Interviewer: What surface of the target does this binder cover?

Designer: Mostly strands, plus a short stretch of loop, on the sporulation protein YqfC from a Clostridiales bacterium. The binder is a nanobody. Every structure and every effect on binding discussed here is computed, not measured.

Interviewer: The target sequence is: MNKKNDLKKDISDAFEIPKEIVLDMPFISLRGNNEAVVENYKGIIEYSSEKIRINTTIGILKFTGSKLAIKCIDLNNIIIIGCISQMEFL

The starting nanobody is: QVQLQESGGGLVQPGGSLRLSCAASGSLSSFILVGWYRQAPGKQRELVAAIIGEDNYVYADSVKGRFTISRDNAKNTVYLQMNSLKPEDTAVYYCTAQDKETVRNYWGQGTQVTVSS

Predicted structure:
Amino acid sequence: MNKKNDLKKDISDAFEIPKEIVLDMPFISLRGNNEAVVENYKGIIEYSSEKIRINTTIGILKFTGSKLAIKCIDLNNIIIIGCISQMEFL
Amino acid sequence: QVQLQESGGGLVQPGGSLRLSCAASGSLSSFILVGWYRQAPGKQRELVAAIIGEDNYVYADSVKGRFTISRDNAKNTVYLQMNSLKPEDTAVYYCTAQDKETVRNYWGQGTQVTVSS
């Protein structure tokens, strides 16, 4: 759901508040070791079946594993599936 | 700077087909993501289809089986083949790309697709 994030961004632009202060930190949910949902991502830095790096407001989020894929993506959310062996902030 | 130029939009009857093209001013290999979003009046911009990396294809549920995204690296062009069009597909379609190195997102100006009897 993009509605809250779109509203926060619109408010930030209208009042000239620095976007880093208003934009939400990434919110990461894991379902076992097979699925990760990253809310409020800022872009994809790297994609492969072994390594996915995601830009966020607090740094680069790296997933390491096997058979990694992006199942779903929209303007604010990304869902990673596969066999996740490691998640770290860089 | 990268520029994206959409073409191929227009008016079509329900059940018809259109092929959208998005020409990039630079090499498609410089992008981690290329894709199509759409926005209907009064609605939020939503994903239609994307290619991530070399082989990760993502489609919105509403277009699966009807739309096919593809690319031609030699022509630096991304395509969206739209079959079995419905009035609900009426929207402005935007090409998008994300640069691998700068993480910068680029958007085209959009092309109108209207599905009407």

Where do they meet?

Designer: Numbering runs sequentially along each chain, not by an antibody scheme. Of the binder's CDR loops, CDR1 reaches target Ile44, CDR2 meets Ile44, Tyr47, Ile70, Lys71 and Ile73, and CDR3 lies along Gly43 and Ile44. In its framework, Leu47 covers target Ile73, while Tyr37 and Trp107 cover Leu75. Each variant mutates the binder and is compared with the parent sequence, the best so far.

Interviewer: What does isoleucine 32 to valine do in CDR1?

Designer: Predicted affinity falls. Valine still rests against target Ile44, but it is a carbon smaller and probably buries less of that hydrophobic side chain.

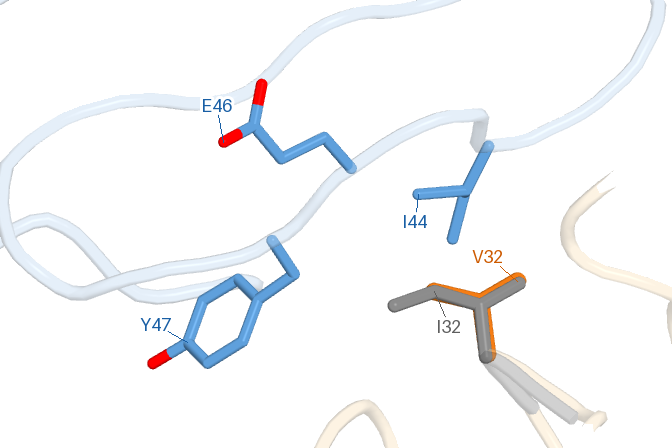
Isoleucine 32 to valine near target Ile44, Glu46 and Tyr47, with the old side chain gray, the new one orange and target residues blue. Dashes in these pictures mark polar contacts in a single prediction; the text follows the consensus of the predictions, so the two can differ.

Interviewer: And asparagine 56 to glutamine in CDR2, with valine 103 to glycine in CDR3?

Designer: The modelled interface deteriorates sharply, leaving no reliable binding arrangement. In the parent, Asn56 nestles against target Tyr47 and Ile70, hydrogen-bonding to the tyrosine and to the isoleucine's backbone. A longer amide may overshoot, while glycine removes the side chain lying on target Gly43. Either could be responsible.

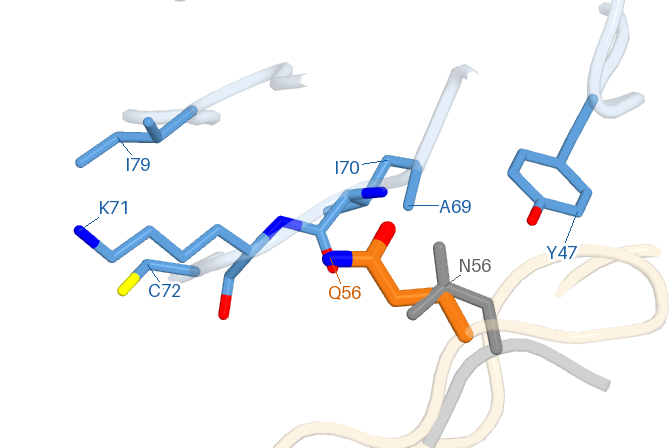
Asparagine 56 to glutamine, overlaid on the parent's pose, near target Tyr47, Ile70 and Lys71.

Interviewer: What about asparagine 56 to tyrosine, with glutamine 98 to asparagine and asparagine 105 to glutamate in CDR3?

Designer: The predicted effect is strongly negative, and the binder's placement becomes uncertain. A ring may not fit where Asn56 sits, and shortening Gln98 could break its hydrogen bond to the backbone of target Ile44. Asn105 only grazes target Lys42 in the parent.

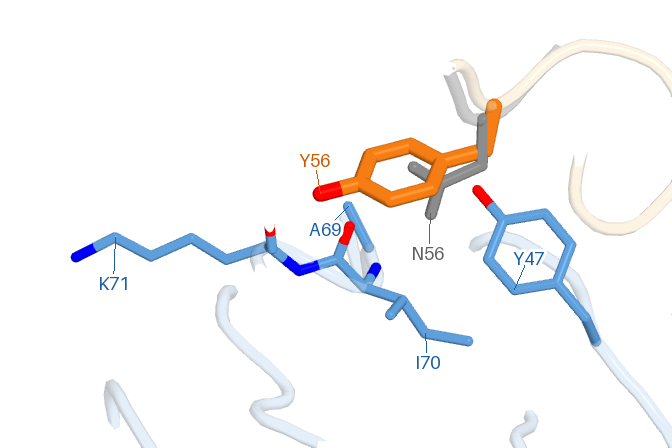
Asparagine 56 to tyrosine, overlaid on the parent's pose, near target Tyr47, Ala69 and Ile70.

Interviewer: How does isoleucine 52 to threonine fare in CDR2?

Designer: Predicted affinity falls steeply, and no convincing complex forms. Ile52 sits in a hydrophobic cluster of target Ile44, Tyr47, Ile70 and Ile73. Threonine is smaller and brings a hydroxyl, so it probably leaves a gap and puts a polar group in greasy surroundings.

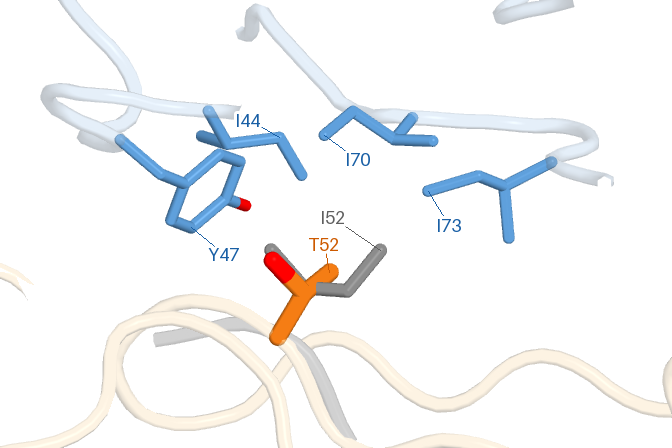
Isoleucine 52 to threonine, overlaid on the parent's pose, among target Ile44, Tyr47, Ile70 and Ile73.

Interviewer: Nearby, what of glycine 53 to serine with aspartate 55 to asparagine?

Designer: The modelled interface deteriorates badly, with no dependable pose. Both original residues merely brush target Tyr47, so contacts explain little. The loop may need glycine's small size or backbone freedom, though the lost charge could also matter.

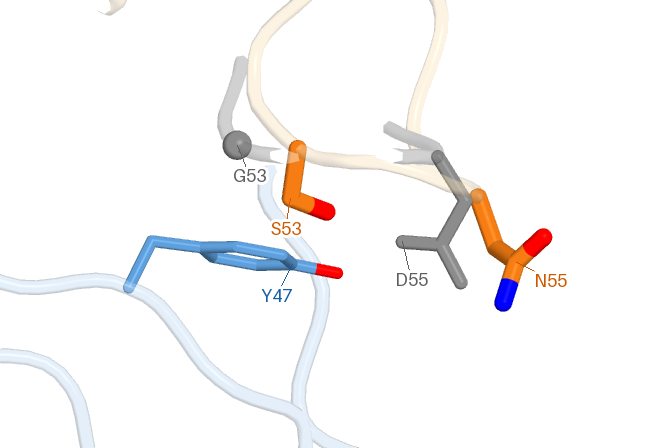
Glycine 53 to serine and aspartate 55 to asparagine, overlaid on the parent's pose, beside target Tyr47.

Interviewer: What happens with glutamine 98 to glutamate and asparagine 105 to glutamine?

Designer: Predicted affinity rises, and this becomes the parent sequence. Glu98 keeps glutamine's contacts with target Gly43 and Ile44, including the backbone hydrogen bond, while Gln105 gives up the faint touch on Lys42. A carboxylate may accept that bond more strongly, but this pair cannot separate the contributions.

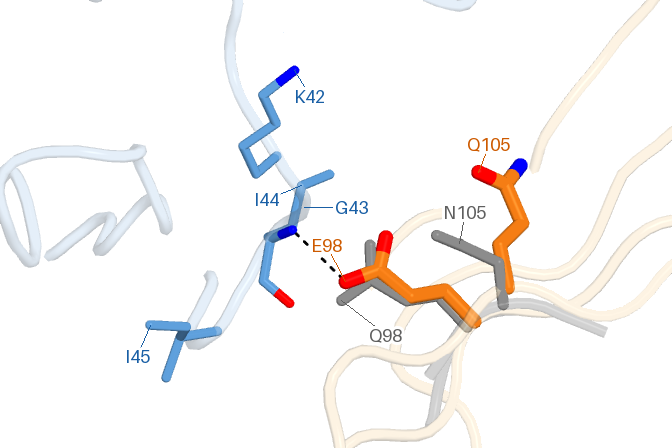
Glutamine 98 to glutamate and asparagine 105 to glutamine near target Lys42, Gly43 and Ile44.

Interviewer: And isoleucine 32 to valine with glycine 53 to alanine?

Designer: The predicted effect is heavily negative, and the pose is no longer trustworthy. Val32 alone preserved its contact with target Ile44 in the earlier parent, so suspicion falls on the methyl added beside target Tyr47, or on the combination.

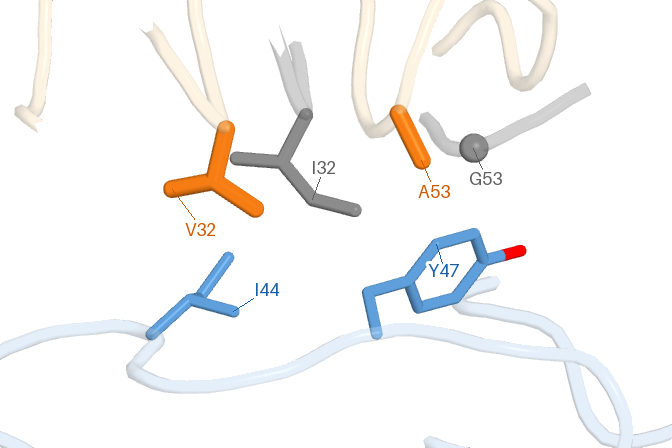
Isoleucine 32 to valine and glycine 53 to alanine near target Ile44 and Tyr47.

Interviewer: What about lysine 100 to glycine in CDR3?

Designer: The modelled interface improves, so Gly100 joins the parent sequence. Lysine has no lasting target contact, and glycine just skims target Ile44 and Ile45. Elsewhere, binder Ile32 gains contact with target Glu46 and binder Val103 with target Asn55, while Glu98 stops packing against Ile44 but keeps its hydrogen bond. Glycine probably lets the loop settle differently.

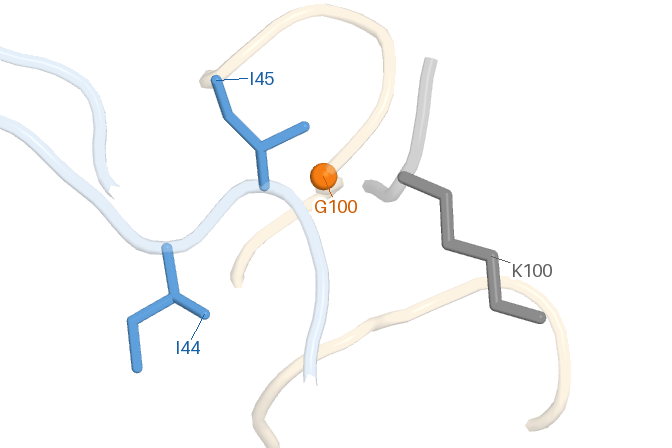
Lysine 100 to glycine beside target Ile44 and Ile45.

Interviewer: Suppose we combine isoleucine 32 to glycine, asparagine 56 to aspartate and glutamate 98 to arginine?

Designer: Predicted affinity falls a long way, with no credible docking. Glycine strips away the side chain covering target Ile44 and Glu46. Aspartate lacks asparagine's ability to donate a hydrogen bond, and arginine replaces an acceptor at the Ile44 backbone with a long cation. Any of these could hurt.

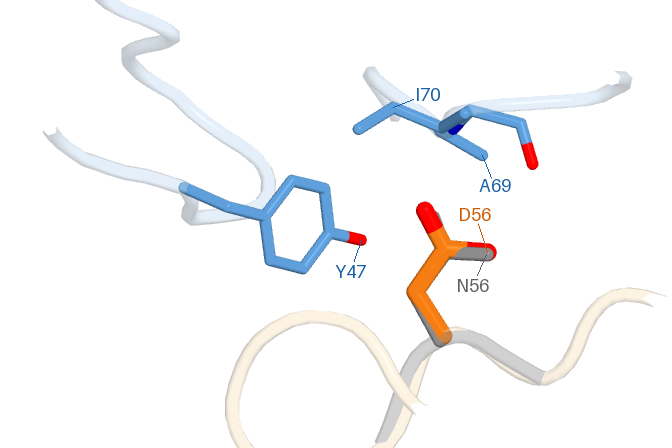
Asparagine 56 to aspartate, overlaid on the parent's pose, near target Tyr47, Ala69 and Ile70.

Interviewer: And isoleucine 32 to phenylalanine, asparagine 56 to arginine and glycine 100 to serine?

Designer: The effect is predicted to be very negative, and the binder finds no settled position. Every replacement is larger, so crowding near target Ile44 or between Tyr47 and Ile70 is plausible, though no one mutation can be blamed.

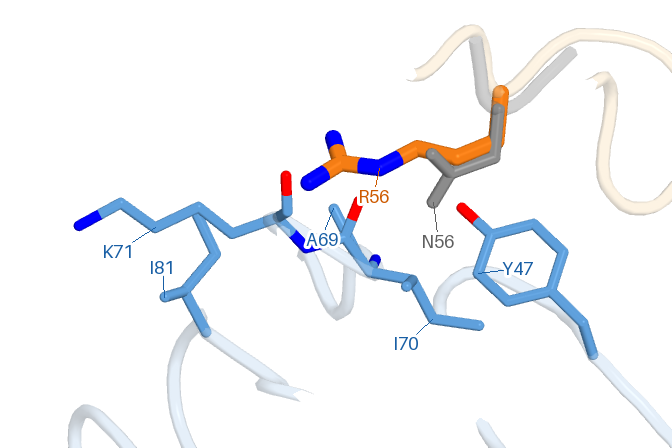
Asparagine 56 to arginine, overlaid on the parent's pose, near target Tyr47, Ile70 and Lys71.

Interviewer: What comes of asparagine 56 to histidine, valine 58 to threonine and glutamate 98 to arginine?

Designer: The modelled interface deteriorates severely and cannot be placed with confidence. In this parent, CDR2's Val58 lies against target Ile70, Cys72 and Ile73, where a hydroxyl may be unwelcome. Histidine and arginine could also disrupt the hydrogen bonds of the residues they replace.

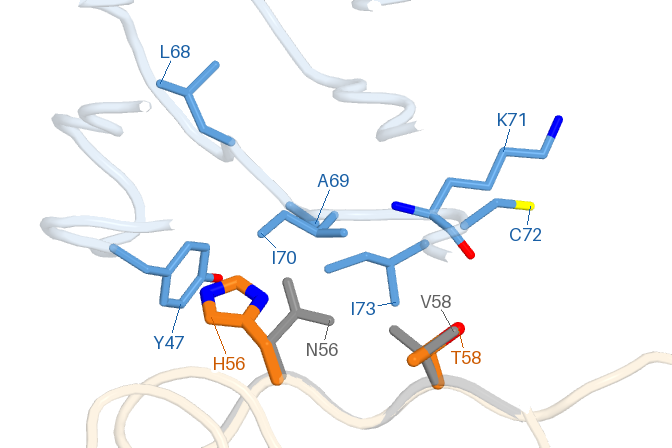
Asparagine 56 to histidine and valine 58 to threonine, overlaid on the parent's pose, near target Tyr47, Ile70, Cys72 and Ile73.

Interviewer: How about glutamate 98 to glutamine, glycine 100 to arginine and glutamine 105 to asparagine?

Designer: Predicted affinity falls. Gln98 keeps the backbone hydrogen bond and regains packing against target Ile44, Arg100 grazes Ile45, and position 105 trades a light touch on Leu75 for one on Lys42. The contacts with target Glu46 and Asn55 that arrived with Gly100 disappear, suggesting that a long side chain undoes the loop's adjustment.

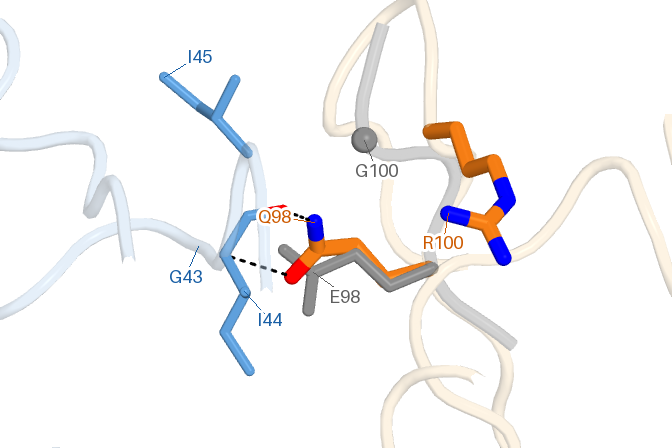
Glutamate 98 to glutamine and glycine 100 to arginine near target Gly43, Ile44 and Ile45.

Interviewer: What about serine 30 to aspartate and valine 34 to leucine in CDR1, with valine 103 to glutamine?

Designer: The predicted effect is positive, and all three enter the parent sequence. Gln103 retains valine's contacts with target Gly43 and Asn55, and its amide adds hydrogen bonds to Asn55 and the Ile44 backbone. That is the likeliest explanation, although positions 30 and 34, which never engage the target steadily, could act indirectly.

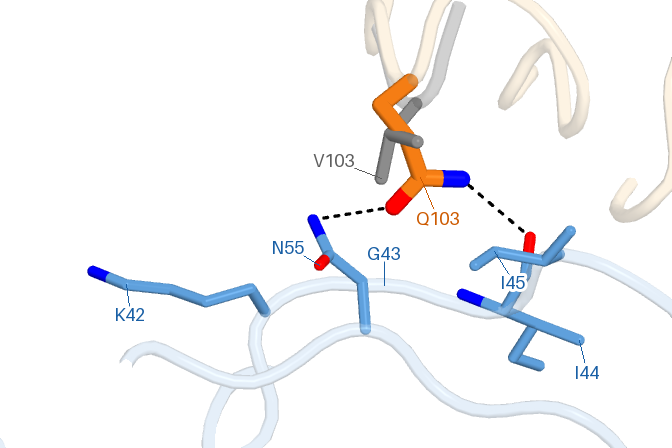
Valine 103 to glutamine near target Gly43, Ile44 and Asn55.

Interviewer: And glutamate 98 to glutamine on its own?

Designer: The modelled interface deteriorates. Position 98 keeps its contacts with target Gly43 and Ile44, but binder Gln103 loses its hydrogen bond to target Asn55. Glutamate is therefore favored here, perhaps because it helps hold Gln103 in place.

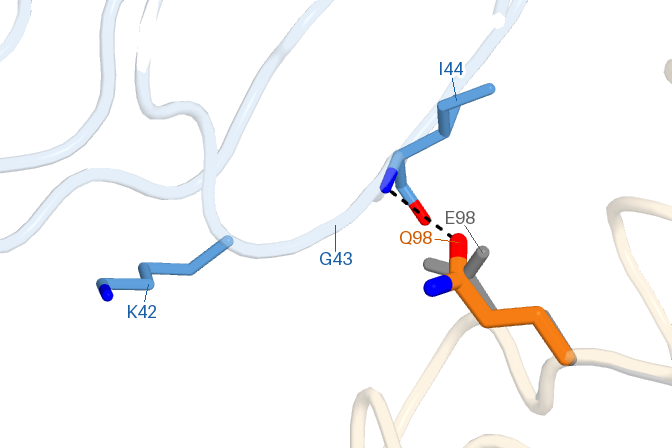
Glutamate 98 to glutamine near target Lys42, Gly43 and Ile44.

Interviewer: What does glycine 100 to lysine do with glutamine 103 to leucine?

Designer: There is a large fall in predicted affinity. Lys100 has no stable target contact. Leu103 leans on target Ile45 instead of Gly43 and Asn55, and its side chain cannot hydrogen-bond. Both mutations probably contribute.

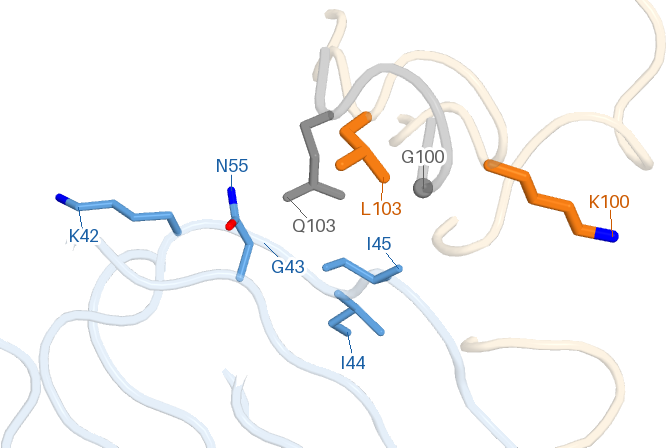
Glutamine 103 to leucine and glycine 100 to lysine near target Gly43, Ile44, Ile45 and Asn55.

Interviewer: And isoleucine 32 to glutamate, glycine 100 to leucine and glutamine 103 to aspartate?

Designer: The predicted effect is strongly negative, with no well-defined complex. Glu32 would bring negative charge against the target's hydrophobic Ile44 and acidic Glu46. Leucine may crowd CDR3, and aspartate may not reach glutamine's partners.

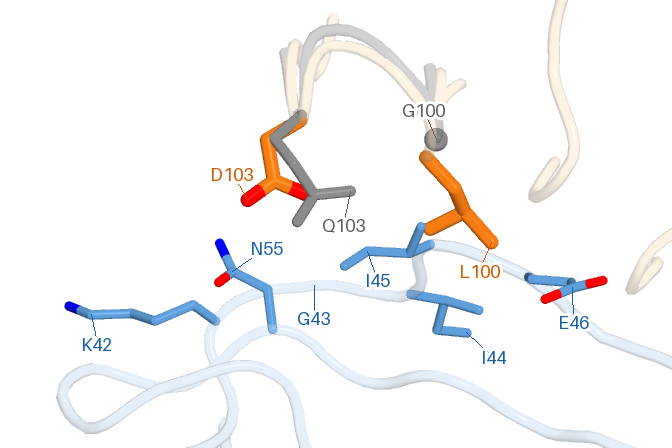
Glutamine 103 to aspartate and glycine 100 to leucine, overlaid on the parent's pose, near target Ile44, Ile45 and Asn55.

Interviewer: What about isoleucine 32 to leucine with glycine 53 to aspartate?

Designer: The modelled interface deteriorates greatly. The binder adopts another pose, with Leu32 leaving target Ile44 and Glu46 for Leu75, and position 53 brushing Leu75 instead of Tyr47. Either leucine's different branching or the new charged side chain could dislodge it.

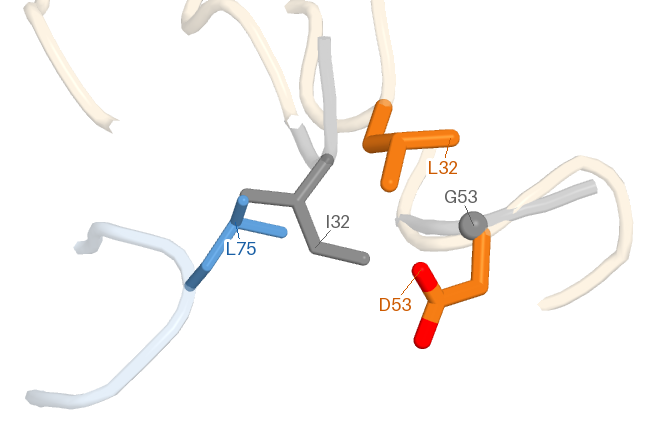
Isoleucine 32 to leucine and glycine 53 to aspartate near target Leu75, with the parent overlaid on the variant's pose.

Interviewer: And glutamine 103 to aspartate alone?

Designer: Predicted affinity falls sharply. Aspartate still hydrogen-bonds to target Asn55, but loses the packing against Gly43 and Asn55 and the bond to the Ile44 backbone. It seems to lack the reach and the donor group that glutamine supplies.

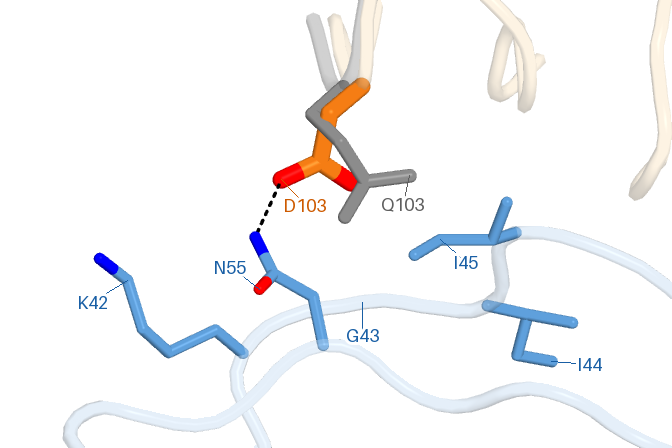
Glutamine 103 to aspartate near target Gly43, Ile44 and Asn55.

Interviewer: Which design comes out best overall?

Designer: The one carrying Asp30, Leu34, Glu98, Gly100, Gln103 and Gln105. Its interface is confidently modelled, and its predicted affinity is far above that of the start. Its sequence is: QVQLQESGGGLVQPGGSLRLSCAASGSLSDFILLGWYRQAPGKQRELVAAIIGEDNYVYADSVKGRFTISRDNAKNTVYLQMNSLKPEDTAVYYCTAEDGETQRQYWGQGTQVTVSS

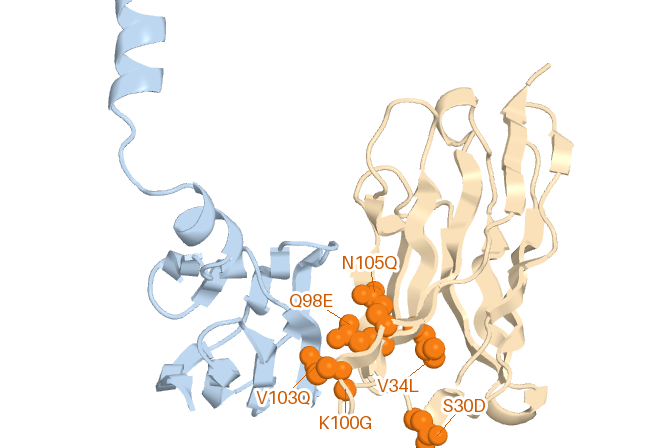
The final complex, with the target pale blue, the binder pale orange and side chains that differ from the start as orange spheres.

Interviewer: So what does this target want from a binder?

Designer: The predictions favor hydrophobic cover beside well-placed hydrogen bonds. Binder Ile52 fills the cluster of target Ile44, Tyr47, Ile70 and Ile73, and Ile32 covers Ile44 and Glu46. Binder Val58 and the unmutated framework residues Tyr37, Leu47 and Trp107 cover target Ile70 through Leu75.

Along the strand at target Gly43 and Ile44, they favor Glu98 and Gln103 bonding to the backbone, with Gln103 also reaching target Asn55 and glycine at binder position 100. They also support keeping binder Asn56, the small amide bridging target Tyr47 and Ile70, and Gly53, although neither is mutated alone.

They argue against shrinking Ile32, putting a small polar residue at 52, placing a long basic side chain at 100, or swapping Gln103 for a short acid.